Designing a minibinder against a MarR family transcriptional regulator

This site on a DNA-binding MarR family transcriptional regulator from Actinomycetes poses a mixed chemical problem. A helix displays small and nonpolar side chains amid charged ones, many of them arginines. A binder has to cover the nonpolar surface while leaving the charges either paired or open to water.

The target sequence: MELDNAVFHLLRRALQEHTANWQAQLPRMTKPQYAVLRAVYEHPGLEQAALGQLAAIDKATLASLLLRLEQRGLLLRTVDAGDRRRRLLQLTDEGRATLEQAAPVADSVDSAMLERLHLHERDQLRQLLGKLTAPPESAPEAESPGTRH

The starting design, a helical minibinder of 76 residues: QDYDDSEEGDQAFGAALRQAAREVEARYGSYFDTDAFRKIFAKLYGQDFSKKEFMKILGVDTKDELVDYMKAVARE

Structure prediction before any mutation:
Amino acid sequence: MELDNAVFHLLRRALQEHTANWQAQLPRMTKPQYAVLRAVYEHPGLEQAALGQLAAIDKATLASLLLRLEQRGLLLRTVDAGDRRRRLLQLTDEGRATLEQAAPVADSVDSAMLERLHLHERDQLRQLLGKLTAPPESAPEAESPGTRH
Amino acid sequence: QDYDDSEEGDQAFGAALRQAAREVEARYGSYFDTDAFRKIFAKLYGQDFSKKEFMKILGVDTKDELVDYMKAVARE
Repeated sequence: MELDNAVFHLLRRALQEHTANWQAQLPRMTKPQYAVLRAVYEHPGLEQAALGQLAAIDKATLASLLLRLEQRGLLLRTVDAGDRRRRLLQLTDEGRATLEQAAPVADSVDSAMLERLHLHERDQLRQLLGKLTAPPESAPEAESPGTRH
Repeated sequence: QDYDDSEEGDQAFGAALRQAAREVEARYGSYFDTDAFRKIFAKLYGQDFSKKEFMKILGVDTKDELVDYMKAVARE
């Protein structure tokens, strides 16, 4: 098996280039920080416990990342009035403004690499990556025998 | 390095957290000695946090929840 043709080697190379481009364009916001701010913005009432899976960040690293974002005044953790075991996450006004400034730049970083693909190839890539990352019990198989060829 | 300084710092915190949790779990088994954990973490990371500070950082309210969180970290 040639390394240059291994799917996960190609993915590693793509992510390395994406990270380099990201760091050049958004030097004061890491990709994990952006993912957390974005996840909290998009999911009102998100629990801290659910955030790690949604943002693909392990528990130990997430703890430090949330501390830093809180210390920067970008997010708050509040106790759920109905269940004191739960921490709910929300962006501050500064966190929302920071995300709004970063989002078009982040989109530009993505677009610069995706422009190598035709629009239908971008959609296909998204669909295939969605299948690769889906939980094992994702949507039922609609037609399995016809795809062997 | 200049723009991923906070990412590198988060990873260093996470690594110290994992290593301290694993050392305590290996040494004490099902009894998770939180005082031993804090001493090991402070040595690895260079900063001491109280149990209350760790509970705030981790988003938990009780010592039992702190222990459960740290056991999950050790096994991650």

All structures and binding effects described here come from computation, not from measurement. Each variant is made from the best design so far, called the parent, and compared with it. Replacements are always in the binder, and target residues are marked as such.

1. The predicted binding call for E7M with E76I is a loss. In the parent, E7 in helix 1 rests against target T30 and P32. The terminal E76 lies against target D58 and K59 and hydrogen bonds to the latter's backbone. Isoleucine removes an acid from beside target D58, but the variant has no reliable modelled pose, so neither replacement can be singled out.

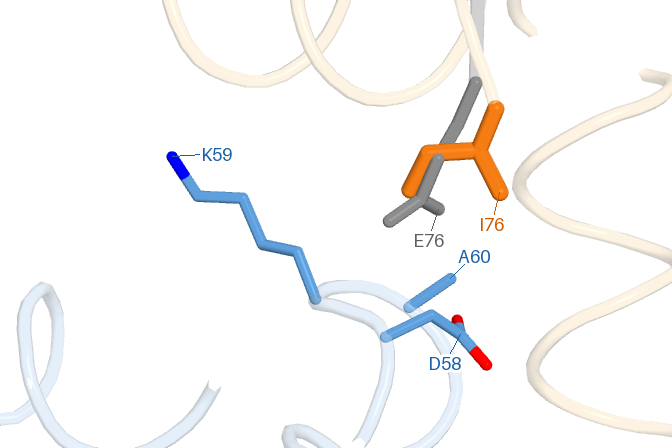
E76I beside target D58, K59 and A60, with the old side chain in gray, the new one in orange and target residues in blue. The close-ups each come from a single predicted structure, whose polar contacts are dashed; the discussion ignores those that don't recur across predictions.

2. After V73Y, the binder is predicted to bind more loosely. V73 in helix 4 sits against target K59 and A60. No dependable placement emerges with tyrosine, whose ring may be too large for that space.

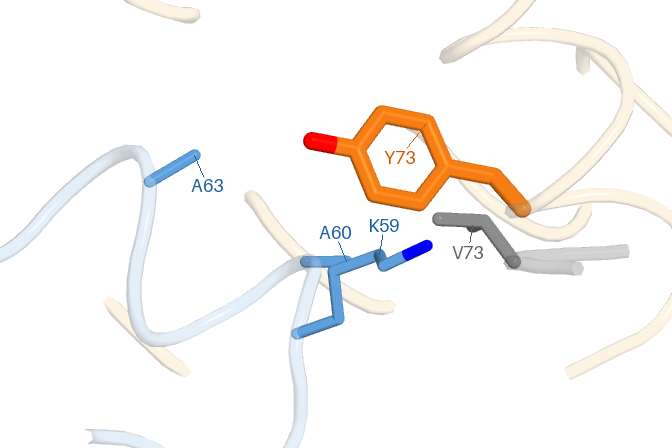
V73Y with target K59, A60 and A63.

3. The variant with E7A and E76L is expected to bind less strongly than the parent. The glutamates that meet target T30 and P32 at one end, and target D58 and K59 at the other, again become nonpolar, and the pose is again uncertain. At least one of them probably contributes something these nonpolar side chains cannot.

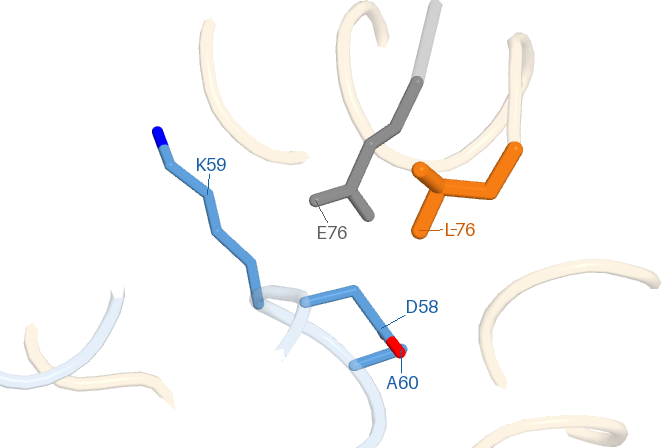
E76L with target D58, K59 and A60.

4. Summary for F13S: a neutral change in predicted binding. F13 in helix 1 leans on target S64, which serine only grazes. Binder D10 trades its contacts with target S64 and L65 for a hydrogen bond to target T30, while binder Y45 and F49 settle against target L67. These shifts may offset the missing ring. The parent keeps F13.

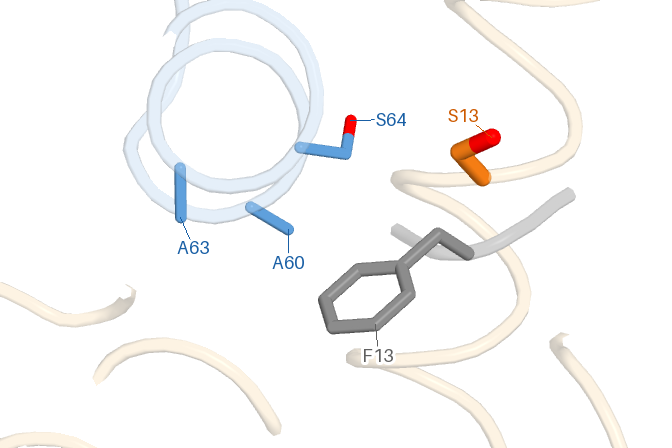
F13S with target A60, A63 and S64.

5. The computed call for E7D with D10V is a gain. In helix 1, the shorter D7 leaves target P32 and only brushes target T30, Q33 and R68. V10 gives up the aspartate's hydrogen bond to target S64 and salt bridge with target R68, but still lies against both and against target L65. Elsewhere, the binder's G9 backbone bonds to target R68, binder F13 reaches target L67, and binder E76 bonds to the backbone of target A60. The benefit may come from this wider resettling. Both replacements are carried forward.

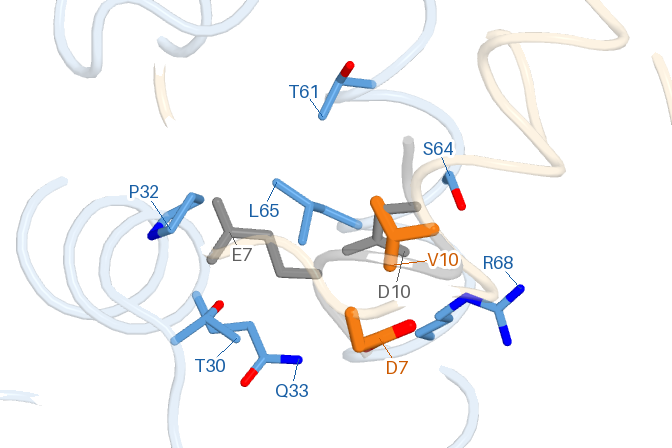
D10V and E7D with target T30, P32, Q33, S64, L65 and R68.

6. After G14D and V60T, the binder is expected to bind far more loosely. G14 in helix 1 just reaches target A60, and V60 in a loop just reaches target R87. The variant cannot be placed with confidence. An acid pressed toward the methyl group of target A60 could be costly, but its effect cannot be separated from that of V60T.

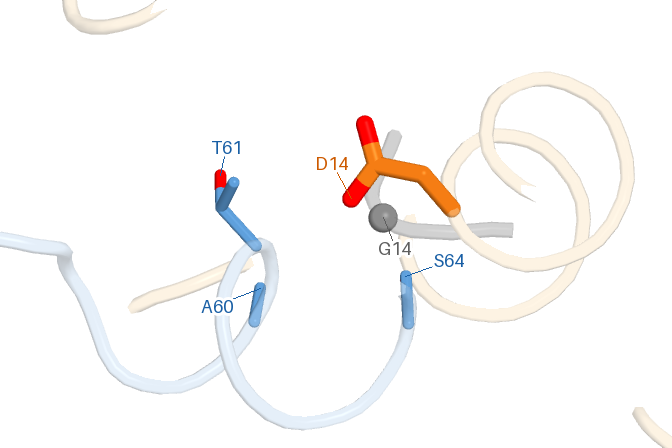
G14D with target A60, T61 and S64.

7. The variant with D61E and V73I is predicted to bind about as strongly as the parent. Loop residue 61 keeps its salt bridge with target R87 and adds contact with target R85, while I73 covers target K59 and A60 as valine does. Preserving each position's chemistry seems to preserve its role. Neither replacement is kept.

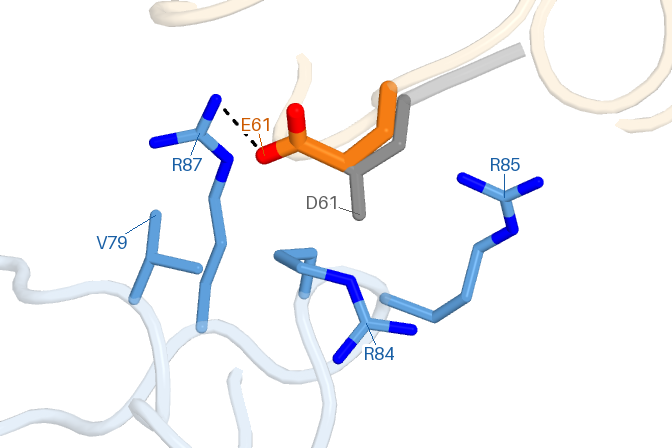
D61E with target V79, R84, R85 and R87.

8. Summary for I57A with E76R: a large predicted setback. I57 in helix 3 presses on target L67 and makes a backbone hydrogen bond to target R77. E76 bonds to the backbone of target K59 and A60. Arginine might seem a better neighbor for target D58, but it cannot accept hydrogen bonds as glutamate does, and alanine removes most of a nonpolar side chain. Without a trustworthy pose, either could be responsible.

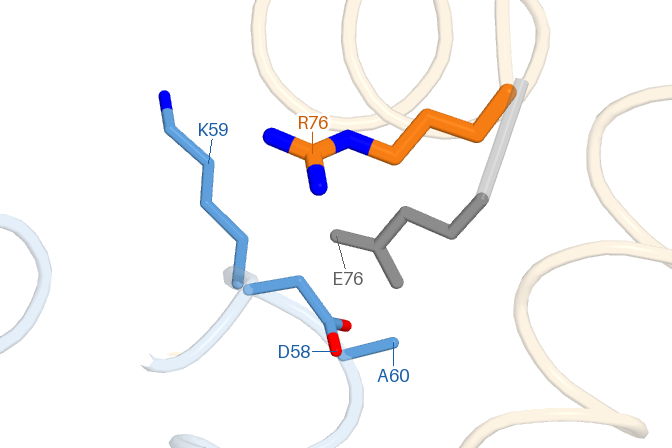
E76R with target D58, K59 and A60.

9. The predicted call for V10M is a loss. V10 fits against target S64, L65 and R68, whereas methionine yields no convincing complex. A long, flexible side chain may suit this spot less than a compact one.

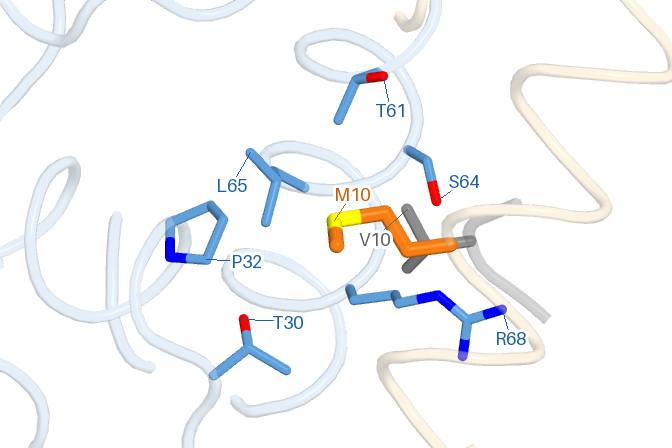
V10M with target T30, P32, T61, S64, L65 and R68.

10. After G14A, the binder is predicted to bind more tightly. Glycine hardly meets target A60, while alanine sits against it, although binder E76 loses its bond to that residue's backbone. The methyl group plausibly fills a small gap, and alanine also favors a helix more than glycine does. A14 joins the parent.

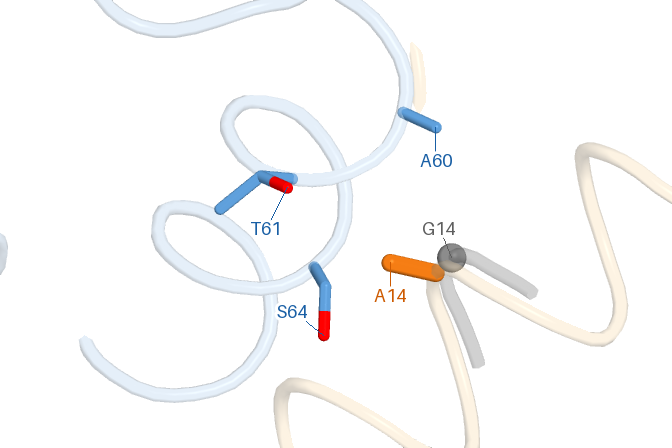
G14A with target A60, T61 and S64.

11. The variant with E65R and Y69P is computed to bind far less strongly than the parent. In helix 4, E65 only skims target R85, while Y69 lies along target K59 and hydrogen bonds to its backbone. No reliable pose results. Proline removes the tyrosine's ring and hydroxyl and tends to break helices, though placing arginine near target R85 could also hurt.

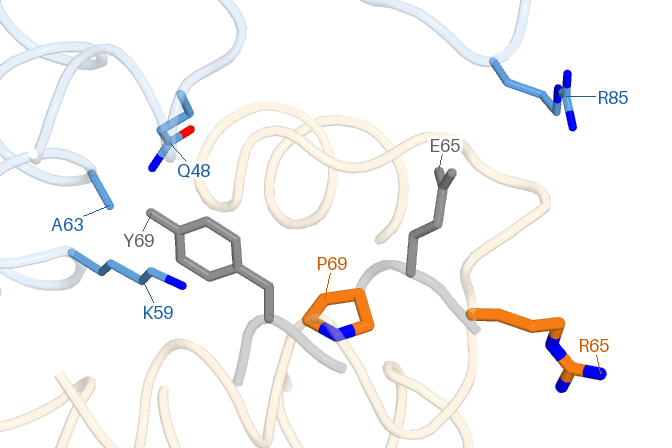
Y69P and E65R with target Q48, K59, A63 and R85.

12. Summary for D4E: a predicted improvement. In the loop before helix 1, D4 has only glancing contact with target T19, Q23 and K31, and E4 has similarly faint contact with target P32. These contacts do not explain the gain. Binder D5 now rests on target T30 and hydrogen bonds to it, so the effect may be indirect. E4 is carried forward.

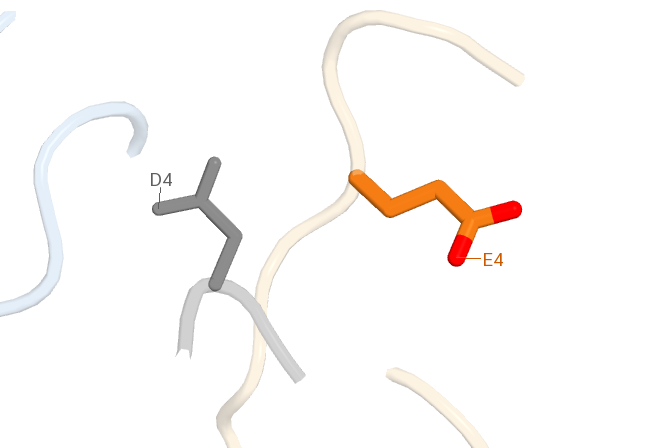
D4E, with the old binder laid onto the new pose and no target residue near enough to draw.

13. The computed call for V73A is a large loss. Valine sits against target K59 and A60, whereas alanine keeps only a marginal contact with the latter. Since tyrosine also fares worse and isoleucine is tolerated alongside D61E, this position appears to need a medium-sized, branched nonpolar side chain.

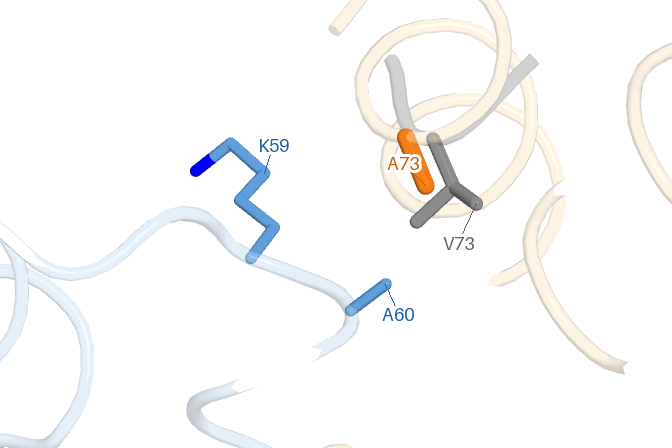
V73A with target K59 and A60.

14. After I57V and E76Y, the binder is expected to bind much more loosely. V57 retains the contact with target L67 and the backbone bond to target R77, and binder F13 gains contact with target A63. Y76, however, loses the glutamate's packing and hydrogen bond with target K59 and scarcely reaches target D58. This points toward position 76 without isolating it.

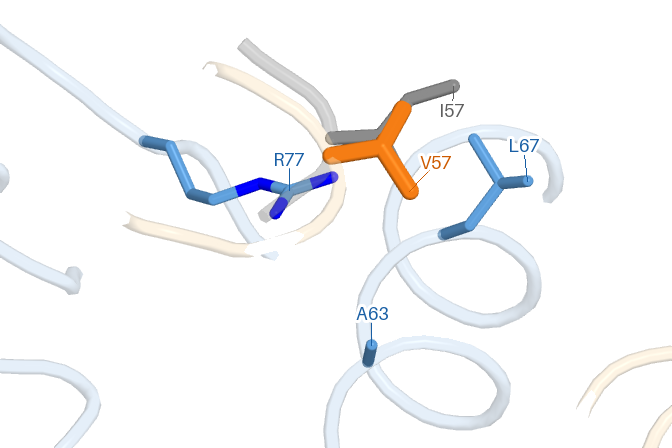
I57V with target A63, L67 and R77.

15. The variant with D7E and V10D is predicted to bind more strongly than the parent. Position 7 exchanges a hydrogen bond to target Q33 and a salt bridge with target R68 for packing against target T30 and P32. D10 stays on target S64 and L65 and bonds to the serine, where valine uses a backbone bond. Target R68 loses contact with binder position 10 but gains a backbone bond from binder E4. Binder D5 leaves target T30 for a salt bridge with target R72, binder F13 meets target A63, and binder R18 loses a bond to target T61. Both replacements are kept, undoing variant 5. With E4 and A14 present, the preferred pair apparently changes.

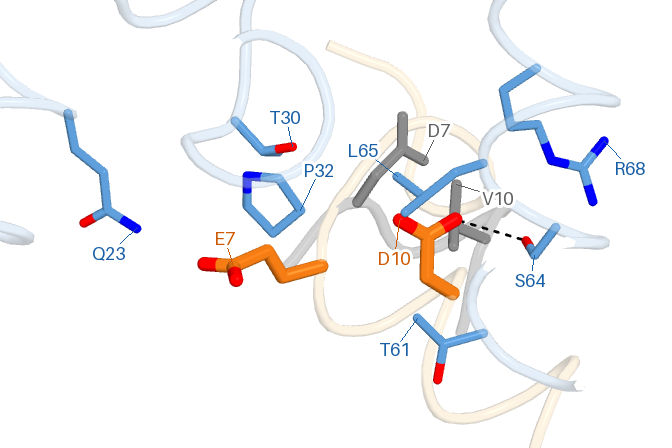
V10D and D7E with target T30, P32, S64, L65 and R68.

16. Summary for A14I with R18E: a large setback in predicted binding. I14 adds target S64 to the alanine's contacts with target A60 and T61, but binder D10 no longer packs against that serine, and binder E4 loses its backbone bond to target R68. Further along helix 1, E18 turns a salt bridge with target D58 into a meeting of like charges. Repulsion and crowding may both contribute.

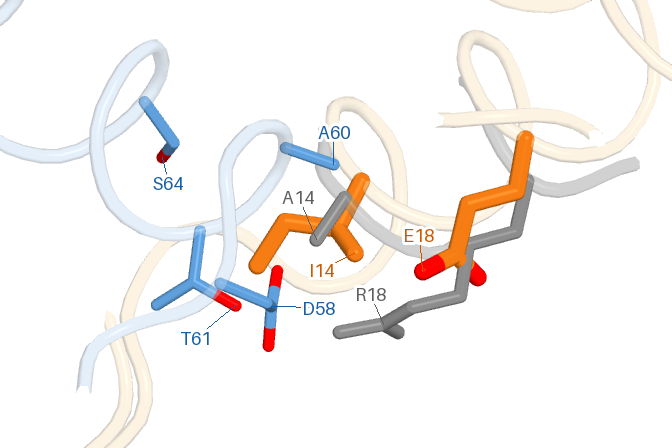
A14I and R18E with target D58, A60, T61 and S64.

17. The predicted call for E7K with Y69M is a large loss. K7 leaves target P32 and only grazes target T30. M69 still lies on target K59 but lacks the tyrosine's hydrogen bond to its backbone. Binder D2 and Y3 find contacts around target Q23, P27 and R28, while binder E4 and D5 lose bonds to target R68, Q33 and R72. Either the shifted loop or the missing hydroxyl could account for the loss.

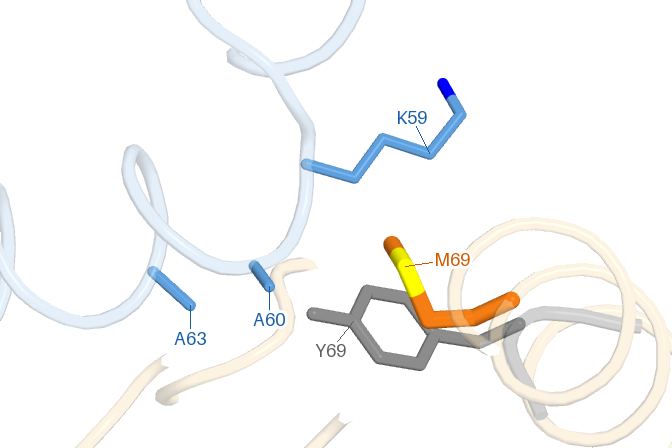
Y69M with target K59, A60 and A63.

The best design overall is variant 15. It differs from the start only by D4E and G14A, yet its predicted binding is far better, and its interface is modelled with confidence.

The final sequence: QDYEDSEEGDQAFAAALRQAAREVEARYGSYFDTDAFRKIFAKLYGQDFSKKEFMKILGVDTKDELVDYMKAVARE

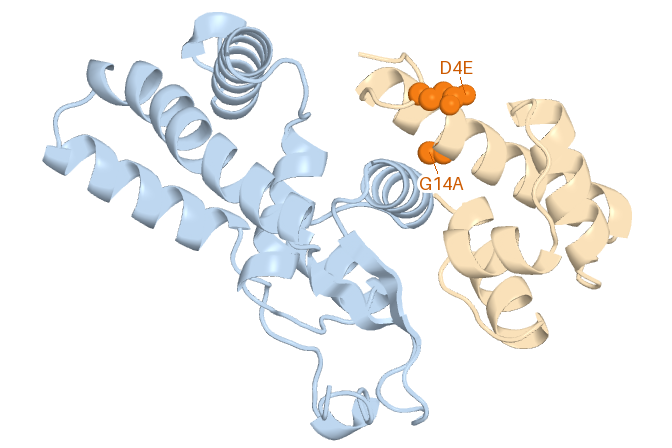
The whole final complex, with the target in pale blue, the binder in pale orange and side chains that differ from the start as orange spheres.

The predictions favor closely sized nonpolar side chains around target A60. The clearest evidence is for alanine at binder position 14 and valine, or possibly isoleucine, at 73, with binder L17 touching the same residue. Binder F13 and I57 cover target L67, although serine is tolerated at 13. Position 10 seems to suit a compact residue, with the choice of aspartate or valine depending on its neighbors.

Around this patch, the predictions favor complementary charges. In the final model, binder E4, D5 and D61 pair with target R68, R72 and R87, and binder R18 and K56 pair with target D58 and E70. Binder Y69 and E76 hydrogen bond to the backbone of target K59, and an acid at binder position 7 lies against target T30 and P32.

Single replacements argue against alanine or tyrosine at 73 and methionine at 10. Paired replacements argue, less conclusively, against bulk or charge at 14, charge reversal at 7 or 18, shrinking I57 and removing Y69. They also favor keeping E76 despite its closeness to target D58, since every variant that replaces it is predicted to bind more weakly.